Researcher: The target is a FadR family transcriptional regulator, possibly just one domain of it, and the binder is a nanobody of 115 residues.

Target sequence: MGKLMTQRSDRPSKRTGTKLHPIAETLQAANTGVAQAVVNRILDLVRTGMLRSGDRLPSERELIEILNISRPSLREAIRALSTLGVVDSRHGGGAYITSLDARTLLAPLDFFLSLTPSNLADVFESRRIIEIEIARKAAVNAGDADVEALNGMLVAHENVLADPVGFRILDAQFHGRLWHMSGNTVLDRIAYGLYNMGLDVRRRATEDIALIRRSLGEHKRIVRAVADHDAVGAAEAMSAHLDHIEESTRAMIESDVAALSRISALRR

Starting nanobody: EVQLVESGGGLVQAGESLRLSCAASGSISDFGSVGWYRQPPGKQREGVAAITFMGYIIYAESVKGRFAISKANAKNTVYLQMNSLRPEDTAVYYCKVSTPSDDYWGQGTQVTVSS

The predicted pose of the binder on its target:
């Protein structure tokens, strides 16, 4: 960042040349985040309502002049805001504040949750807390179109019983629909992140056709309760499904550990 | 196959308590969940409370804080403690056991709460 940012002192008349020298060194070190400072200022303007959905930002040239920053620093800030879903930028078309919807703004959370190490029990405890309540809400909120979509997914599941990759794709779509039906975009996004934690470990458990068939039966029980607007039954069915997935995943891990121990012992 | 027999229903005054019991006469799967449903007069059957296989407890909002579900595994028995009963709690109460493949229902026990 070719920054030569000169910070304006609030009280320059009270400074001595010696004190200003150590202060200047501190300010120079702080300047490593010029792009981040611009990001934070624009976010503050959005948070306070001074910039609203659909508003156009001043041009790059205007922002460079107003903020007294380099063009690369401004472009870095705009790219960061675009990645956060706050700004939509098109070449030659300017930069605009987006719709600021929760799905877009929370997308980076899914990625960071997938990187966090955690044990299996913690993941499934968290999934139960969130997804049981989602299932309850889905049963309360379900309309005829939702029920029809869920039943269509069950039919699709039957066509992939011998196809673990297809089953995993449809499983994600099935759960994603239920999360959406909760009517709470924050719960939806959190559930997505939790679902993806430990996915590699669960992947091997989902290659067993008997476990795939059991999961289909569990999905059918969830959809039946949702279609009947049975909030207690939907929560129960989801909890039972998560219990079975956790147990199957644990069993696969234990089997893998035992096999690796035998191989290690043979090589010694 | 599981057979379920409910008991403990009856006629009580508003504000009183009842304890329902559900005895299972066959083996309950380790992966089963247990619960209580009720059918008020002229209405559809609704879920009241459940205990999942792993022990997570679920209540309907209308009974949360007043009802308590429990089980005694050694006795193959599920209980519903119903406190602070209200006239709208009047219903036939059914015990339910769910396995991964099947649901089993009791015959029901009548609970009537007079004002």

How does the starting design sit?

Modeller: All the structures and binding outcomes here are computed, and none comes from a measurement. Numbering runs sequentially along each chain, without an antibody scheme.

The nanobody meets a largely helical surface, mainly through CDR2. Its Ala50 and Ile58 lie against the target's Glu236, and Ile58 also reaches Val232 and Ala235. Thr52 rests on the target's Ser239, and Tyr56 on Ile132. The backbones of Met54 and Tyr59 hydrogen-bond to the target's Asp243 and Arg136, respectively. Outside CDR2, Ser33 of CDR1 hydrogen-bonds to the target's Glu236, and framework Tyr37 to Asp230.

Researcher: What happens with proline in place of Ala50 and isoleucine in place of Thr52?

Modeller: The pair is predicted to impair binding severely, so the starting design remains the current lead. Ala50 and Thr52 sit against the target's Glu236 and Ser239, but the variant cannot be placed reliably, leaving no new contacts to read. Proline may distort the strand, or isoleucine may crowd the target helix. The trial cannot separate the two.

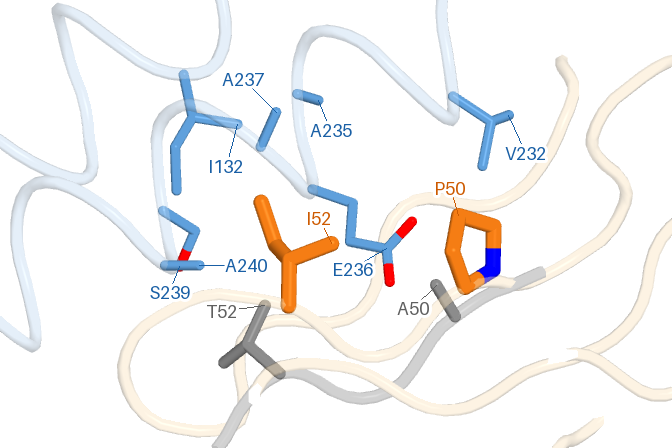
Proline in place of Ala50 and isoleucine in place of Thr52, overlaid on the earlier pose near the target's Glu236 and Ser239, with old side chains gray, new ones orange and target residues blue. Each close-up shows one of several predicted models, with close polar atoms joined by dashes; the text counts only contacts that most of the models share.

Researcher: And in CDR3, tryptophan in place of Thr99 with asparagine in place of Pro100?

Modeller: Together they are predicted to improve binding, and both enter the current lead. The old residues only graze the target's Arg221, and neither new one holds a lasting contact. The nanobody's Ser101, however, settles against the target's Gly217. Losing proline might let the loop rearrange, but neither mutation can be credited individually.

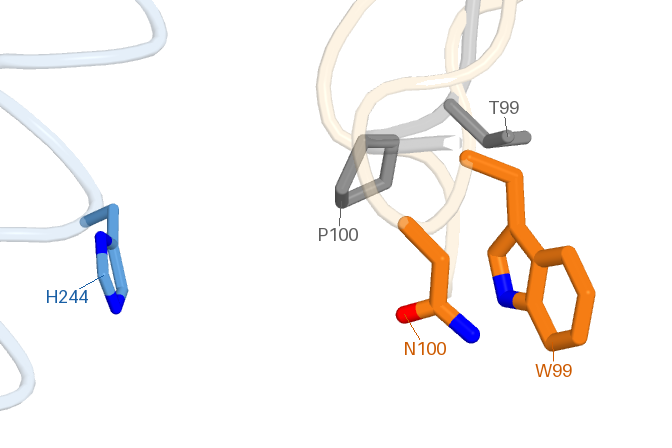
Tryptophan in place of Thr99 and asparagine in place of Pro100, shown with the target's His244.

Researcher: How about tyrosine in place of Gly32 and aspartate in place of Ser101?

Modeller: That combination is predicted to impair binding, and it is dropped. Gly32 in CDR1 brushes the target's Ala240, while tyrosine finds no stable partner. Asp101 gives up serine's contact with the target's Gly217 and only skims Arg221. The cost could come from that lost contact or from replacing a flexible glycine.

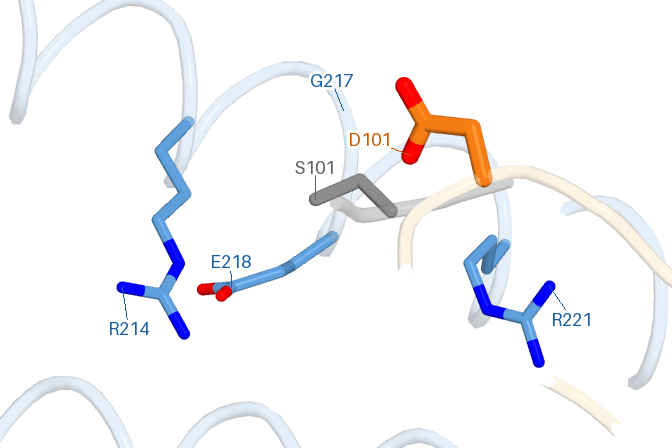
Aspartate in place of Ser101, with the target's Arg214, Gly217, Glu218 and Arg221.

Researcher: What does methionine in place of Lys96 do?

Modeller: It is predicted to impair binding sharply, so lysine stays. In the current lead, this CDR3 residue forms a salt bridge with the target's Glu236, although it also lies near the positive Arg221. With methionine, no dependable pose emerges. I infer that a positive charge beside this acidic patch is worth more than relief from the repulsion.

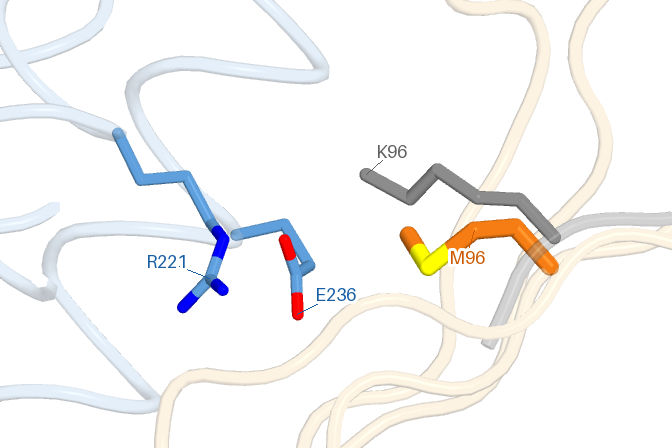
Methionine in place of Lys96, overlaid on the earlier pose beside the target's Arg221 and Glu236.

Researcher: What about arginine in place of Tyr56?

Modeller: This mutation is predicted to improve binding and joins the current lead. Going into the trial, Tyr56 leans on the target's Arg128. Arginine keeps that contact, despite the like charge, and adds a salt bridge to the target's Asp243, which plausibly explains the gain.

Elsewhere, the nanobody's Ser33 gains a hydrogen bond to the target's Arg221, and Met54 loses its backbone bond to Asp243. Lys96 moves away from both Arg221 and Glu236, so that particular lysine bridge appears dispensable in this setting.

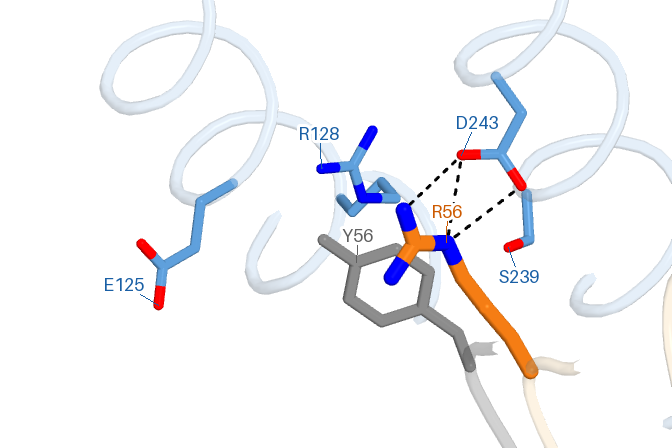
Arginine in place of Tyr56, with the target's Glu125, Arg128, Ser239 and Asp243.

Researcher: Suppose we take valine in place of Ile58 and glutamate in place of Ser101?

Modeller: Predicted binding is about unchanged, and neither is kept from this trial. The shorter valine still touches the target's Ala235 and Glu236 but loses Val232. Where Ser101 has only glancing contacts, glutamate rests against the target's Gly217 and makes a backbone hydrogen bond with Arg224. The nanobody's Thr52 also picks up the target's Ala240. Gains and losses may cancel, or all may be minor.

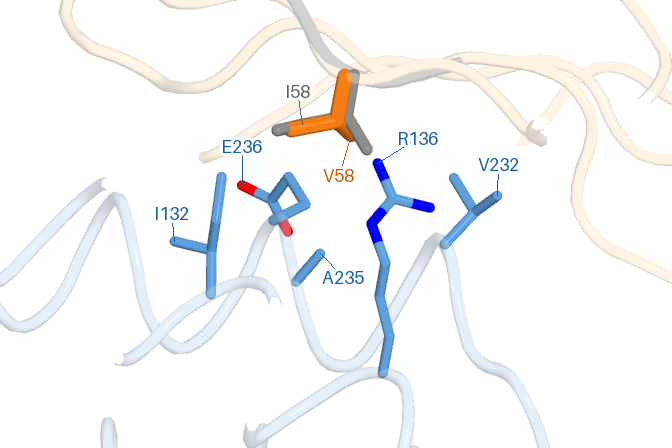
Valine in place of Ile58, with the target's Ile132, Val232, Ala235 and Glu236.

Researcher: And alanine in place of Asp103?

Modeller: Alanine is predicted to impair binding, so the current lead stands. Asp103 in CDR3 forms a salt bridge with the target's Arg224, whereas alanine is short and uncharged and makes no consistent contact. The bond between the nanobody's Ser33 and the target's Arg221 disappears too. The bridge probably helps hold CDR3 against this basic stretch.

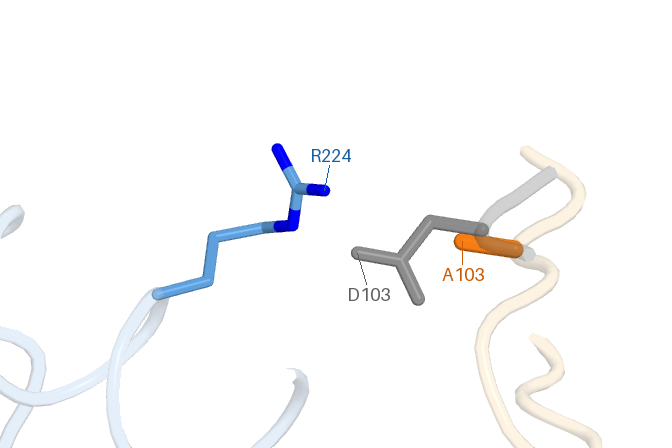
Alanine in place of Asp103, with the target's Arg224.

Researcher: What comes of methionine in place of Thr52 and alanine in place of Met54?

Modeller: They are predicted to impair binding greatly and are discarded. Thr52 now lies against the target's Glu236, and methionine extends further, to Ile132 and Ala235. Ala54 loses the contact Met54 has with the target's Asp243.

The whole nanobody also shifts. Its Ser33 loses the bond to the target's Arg221 and its close fit against Glu236. Tyr37 switches from the target's Asp230 to Glu236, while the backbone of Gly47 bonds to Asp230. The longer side chain at 52 may force this move, though the loss at 54 could contribute.

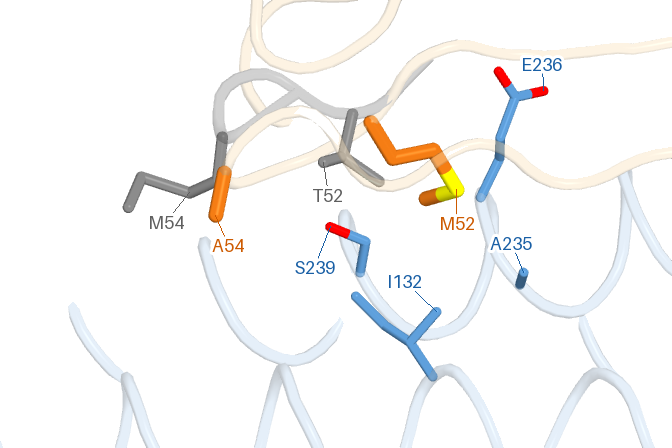
Methionine in place of Thr52 and alanine in place of Met54, with the old binder overlaid on the new pose near the target's Ile132, Ala235, Glu236 and Ser239.

Researcher: How does aspartate in place of Ser33 fare, together with leucine in place of Phe53?

Modeller: The pair is predicted to impair binding heavily, and it goes no further. Ser33 hydrogen-bonds to the target's Arg221 and Glu236, and Phe53 covers Ala240. The variant has no trustworthy placement. Aspartate would put a negative charge beside Glu236, and leucine would offer less surface than the ring, so either could be responsible.

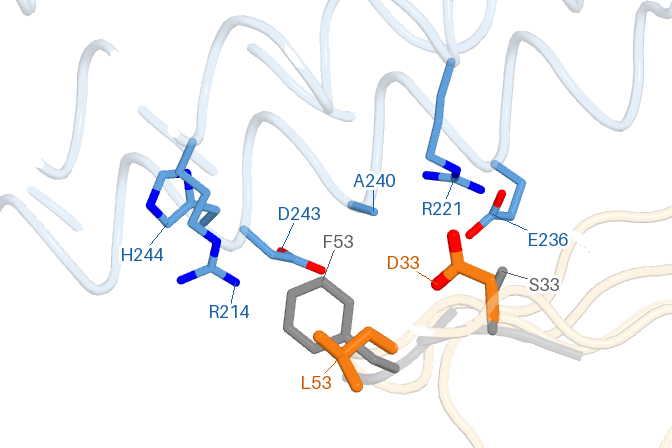
Aspartate in place of Ser33 and leucine in place of Phe53, overlaid on the earlier pose near the target's Arg221, Glu236 and Ala240.

Researcher: What about tryptophan in place of Ser33, alone?

Modeller: Even alone, it is predicted to impair binding drastically, so serine stays. Again the pose is too uncertain to give contacts. Serine's small hydroxyl links the target's Arg221 and Glu236, and a bulky indole probably can neither fit that space nor reproduce those bonds.

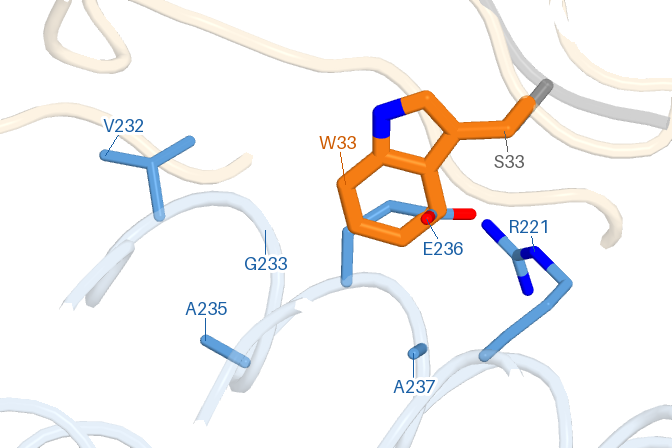
Tryptophan in place of Ser33, overlaid on the earlier pose near the target's Arg221, Gly233 and Glu236.

Researcher: And alanine in place of Ser33 with methionine in place of Thr52?

Modeller: These too are predicted to impair binding by a wide margin, and the current lead is retained. No reliable pose appears. Alanine lacks the hydroxyl that bonds to the target's Arg221 and Glu236, while methionine adds length where threonine already meets Glu236. Smallness may not be enough at 33, but methionine at 52 also features in an earlier large loss, so the cause stays open.

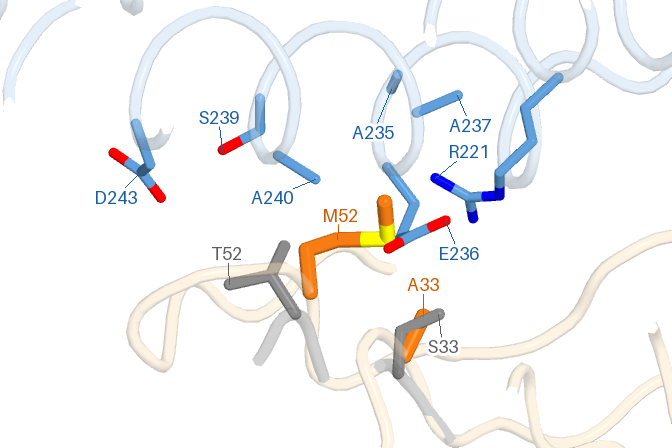
Alanine in place of Ser33 and methionine in place of Thr52, overlaid on the earlier pose near the target's Arg221, Glu236 and Ser239.

Researcher: What happens with threonine in place of Trp99 and glutamate in place of Ser101?

Modeller: This pairing is predicted to improve binding, and it becomes the current lead. Trp99 has no regular partner, whereas the restored threonine makes a backbone hydrogen bond with the target's Arg224. Glu101 only brushes Arg224, much as serine does. Nearby, the nanobody's Lys96 gains a salt bridge with the target's Asp230 and Ser98 bonds to Arg221. In CDR2, Thr52 reaches the target's Ala240.

The benefit seems to come from how the whole of CDR3 settles. Glutamate at 101 brings no net gain when paired with valine at 58, so it cannot simply take the credit here.

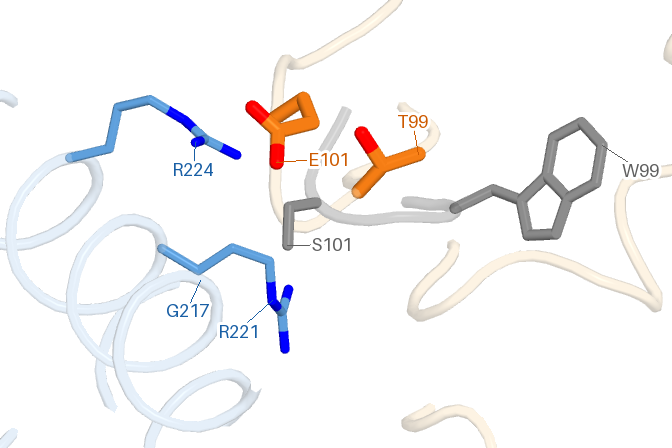
Threonine in place of Trp99 and glutamate in place of Ser101, with the target's Gly217, Arg221 and Arg224.

Researcher: How about asparagine in place of Met54?

Modeller: It is predicted to leave binding much the same, and methionine is retained. Both side chains lie against the target's Asp243, and asparagine adds a hydrogen bond to it. That bond may do little more than replace bonds to water.

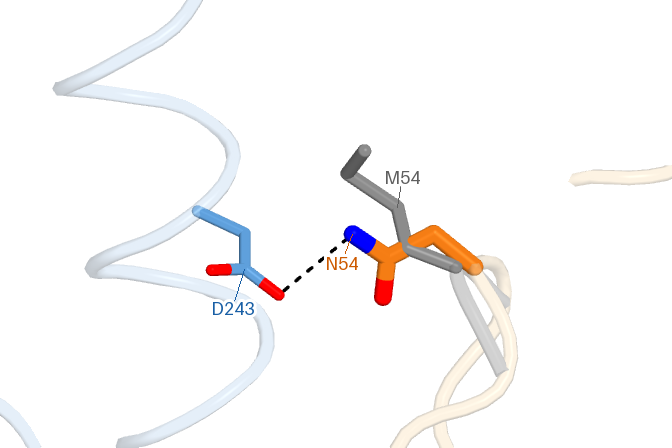
Asparagine in place of Met54, with the target's Asp243.

Researcher: And glycine in place of Asp102?

Modeller: No real change in binding is predicted, so the current lead carries on. Either residue makes only fleeting contact with the target's Arg224. Unlike the neighbouring Asp103, this aspartate forms no salt bridge, which probably explains why its charge can be spared.

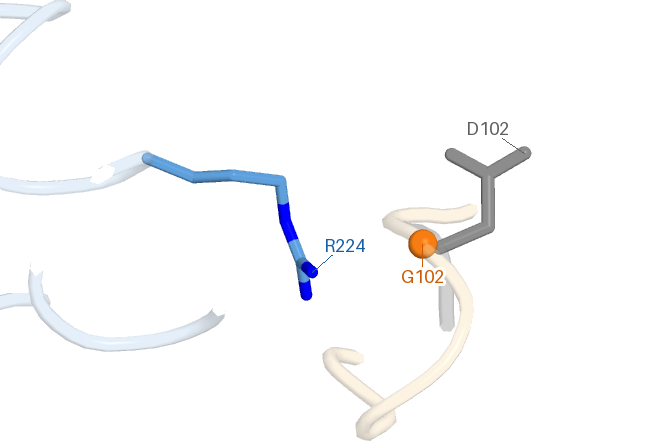
Glycine in place of Asp102, with the target's Arg224.

Researcher: What does tryptophan in place of Arg56 do?

Modeller: Tryptophan is predicted to impair binding severely, so arginine stays. The ring lies against the target's Arg128, Ile129 and Ile132, but the salt bridge to Asp243 is gone. The nanobody's Ser33, Thr52 and Lys96 also lose their links to the target's Arg221, Ala240 and Asp230, respectively. Thr99 gains a backbone bond to the target's Arg221, and Asp103 a salt bridge to it, without making up the loss. As arginine does better than both tyrosine and tryptophan, reaching Asp243 seems to matter more than aromatic surface.

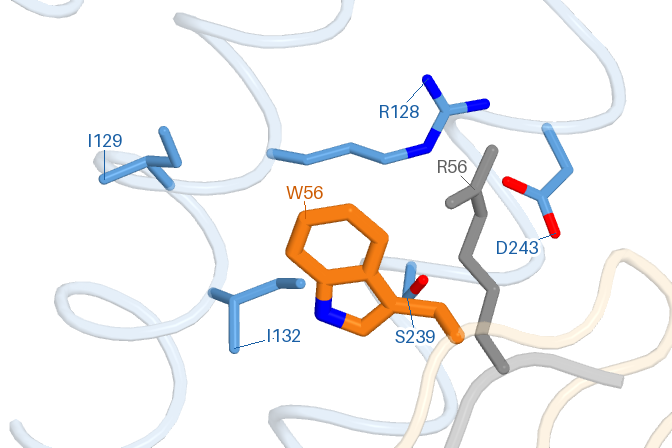
Tryptophan in place of Arg56, with the target's Arg128, Ile129, Ile132 and Asp243.

Researcher: Which design is best overall?

Modeller: The current lead, which has arginine in place of Tyr56, asparagine in place of Pro100 and glutamate in place of Ser101. It is predicted to bind far better than the start, with a confidently modelled interface. In that structure, its Asn100 rests against the target's Gly217 and makes a backbone hydrogen bond with Arg224.

Final nanobody: EVQLVESGGGLVQAGESLRLSCAASGSISDFGSVGWYRQPPGKQREGVAAITFMGRIIYAESVKGRFAISKANAKNTVYLQMNSLRPEDTAVYYCKVSTNEDDYWGQGTQVTVSS

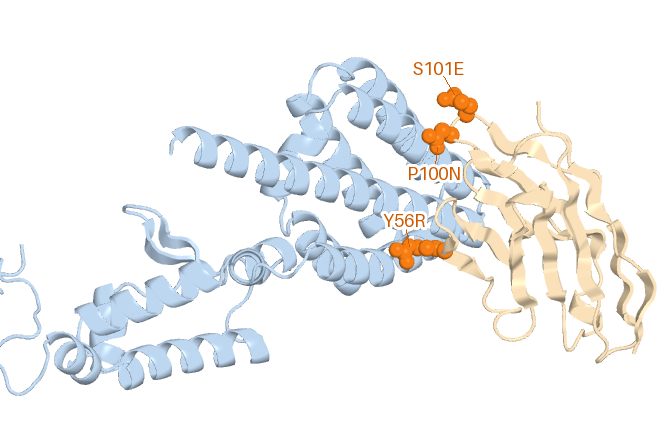
The whole final complex, with the target pale blue, the binder pale orange and the side chains that differ from the start as orange spheres.

Researcher: So what does this target want from a binder?

Modeller: The predictions favor a small hydrogen-bonding residue at binder position 33, between the target's Arg221 and Glu236. They also favor well-placed charges: arginine at 56 for the target's Asp243, aspartate at 103 for Arg224, and lysine at 96 near Glu236 or Asp230. Residues 98 to 100 of CDR3 add hydrogen bonds along the target's Arg221 and Arg224.

Around these, the binder's Ala50, Thr52, Phe53 and Ile58 supply a close fit to the target's surface from Val232 to Ala240, while Tyr37 and the Tyr59 backbone bond to Asp230 and Arg136. Positions 54 and 102 tolerate asparagine and glycine, respectively.

The predictions argue against tryptophan at 33 or 56, and against removing the charge at 96 or 103. Larger residues at 52 also look risky, although they appear only alongside other mutations.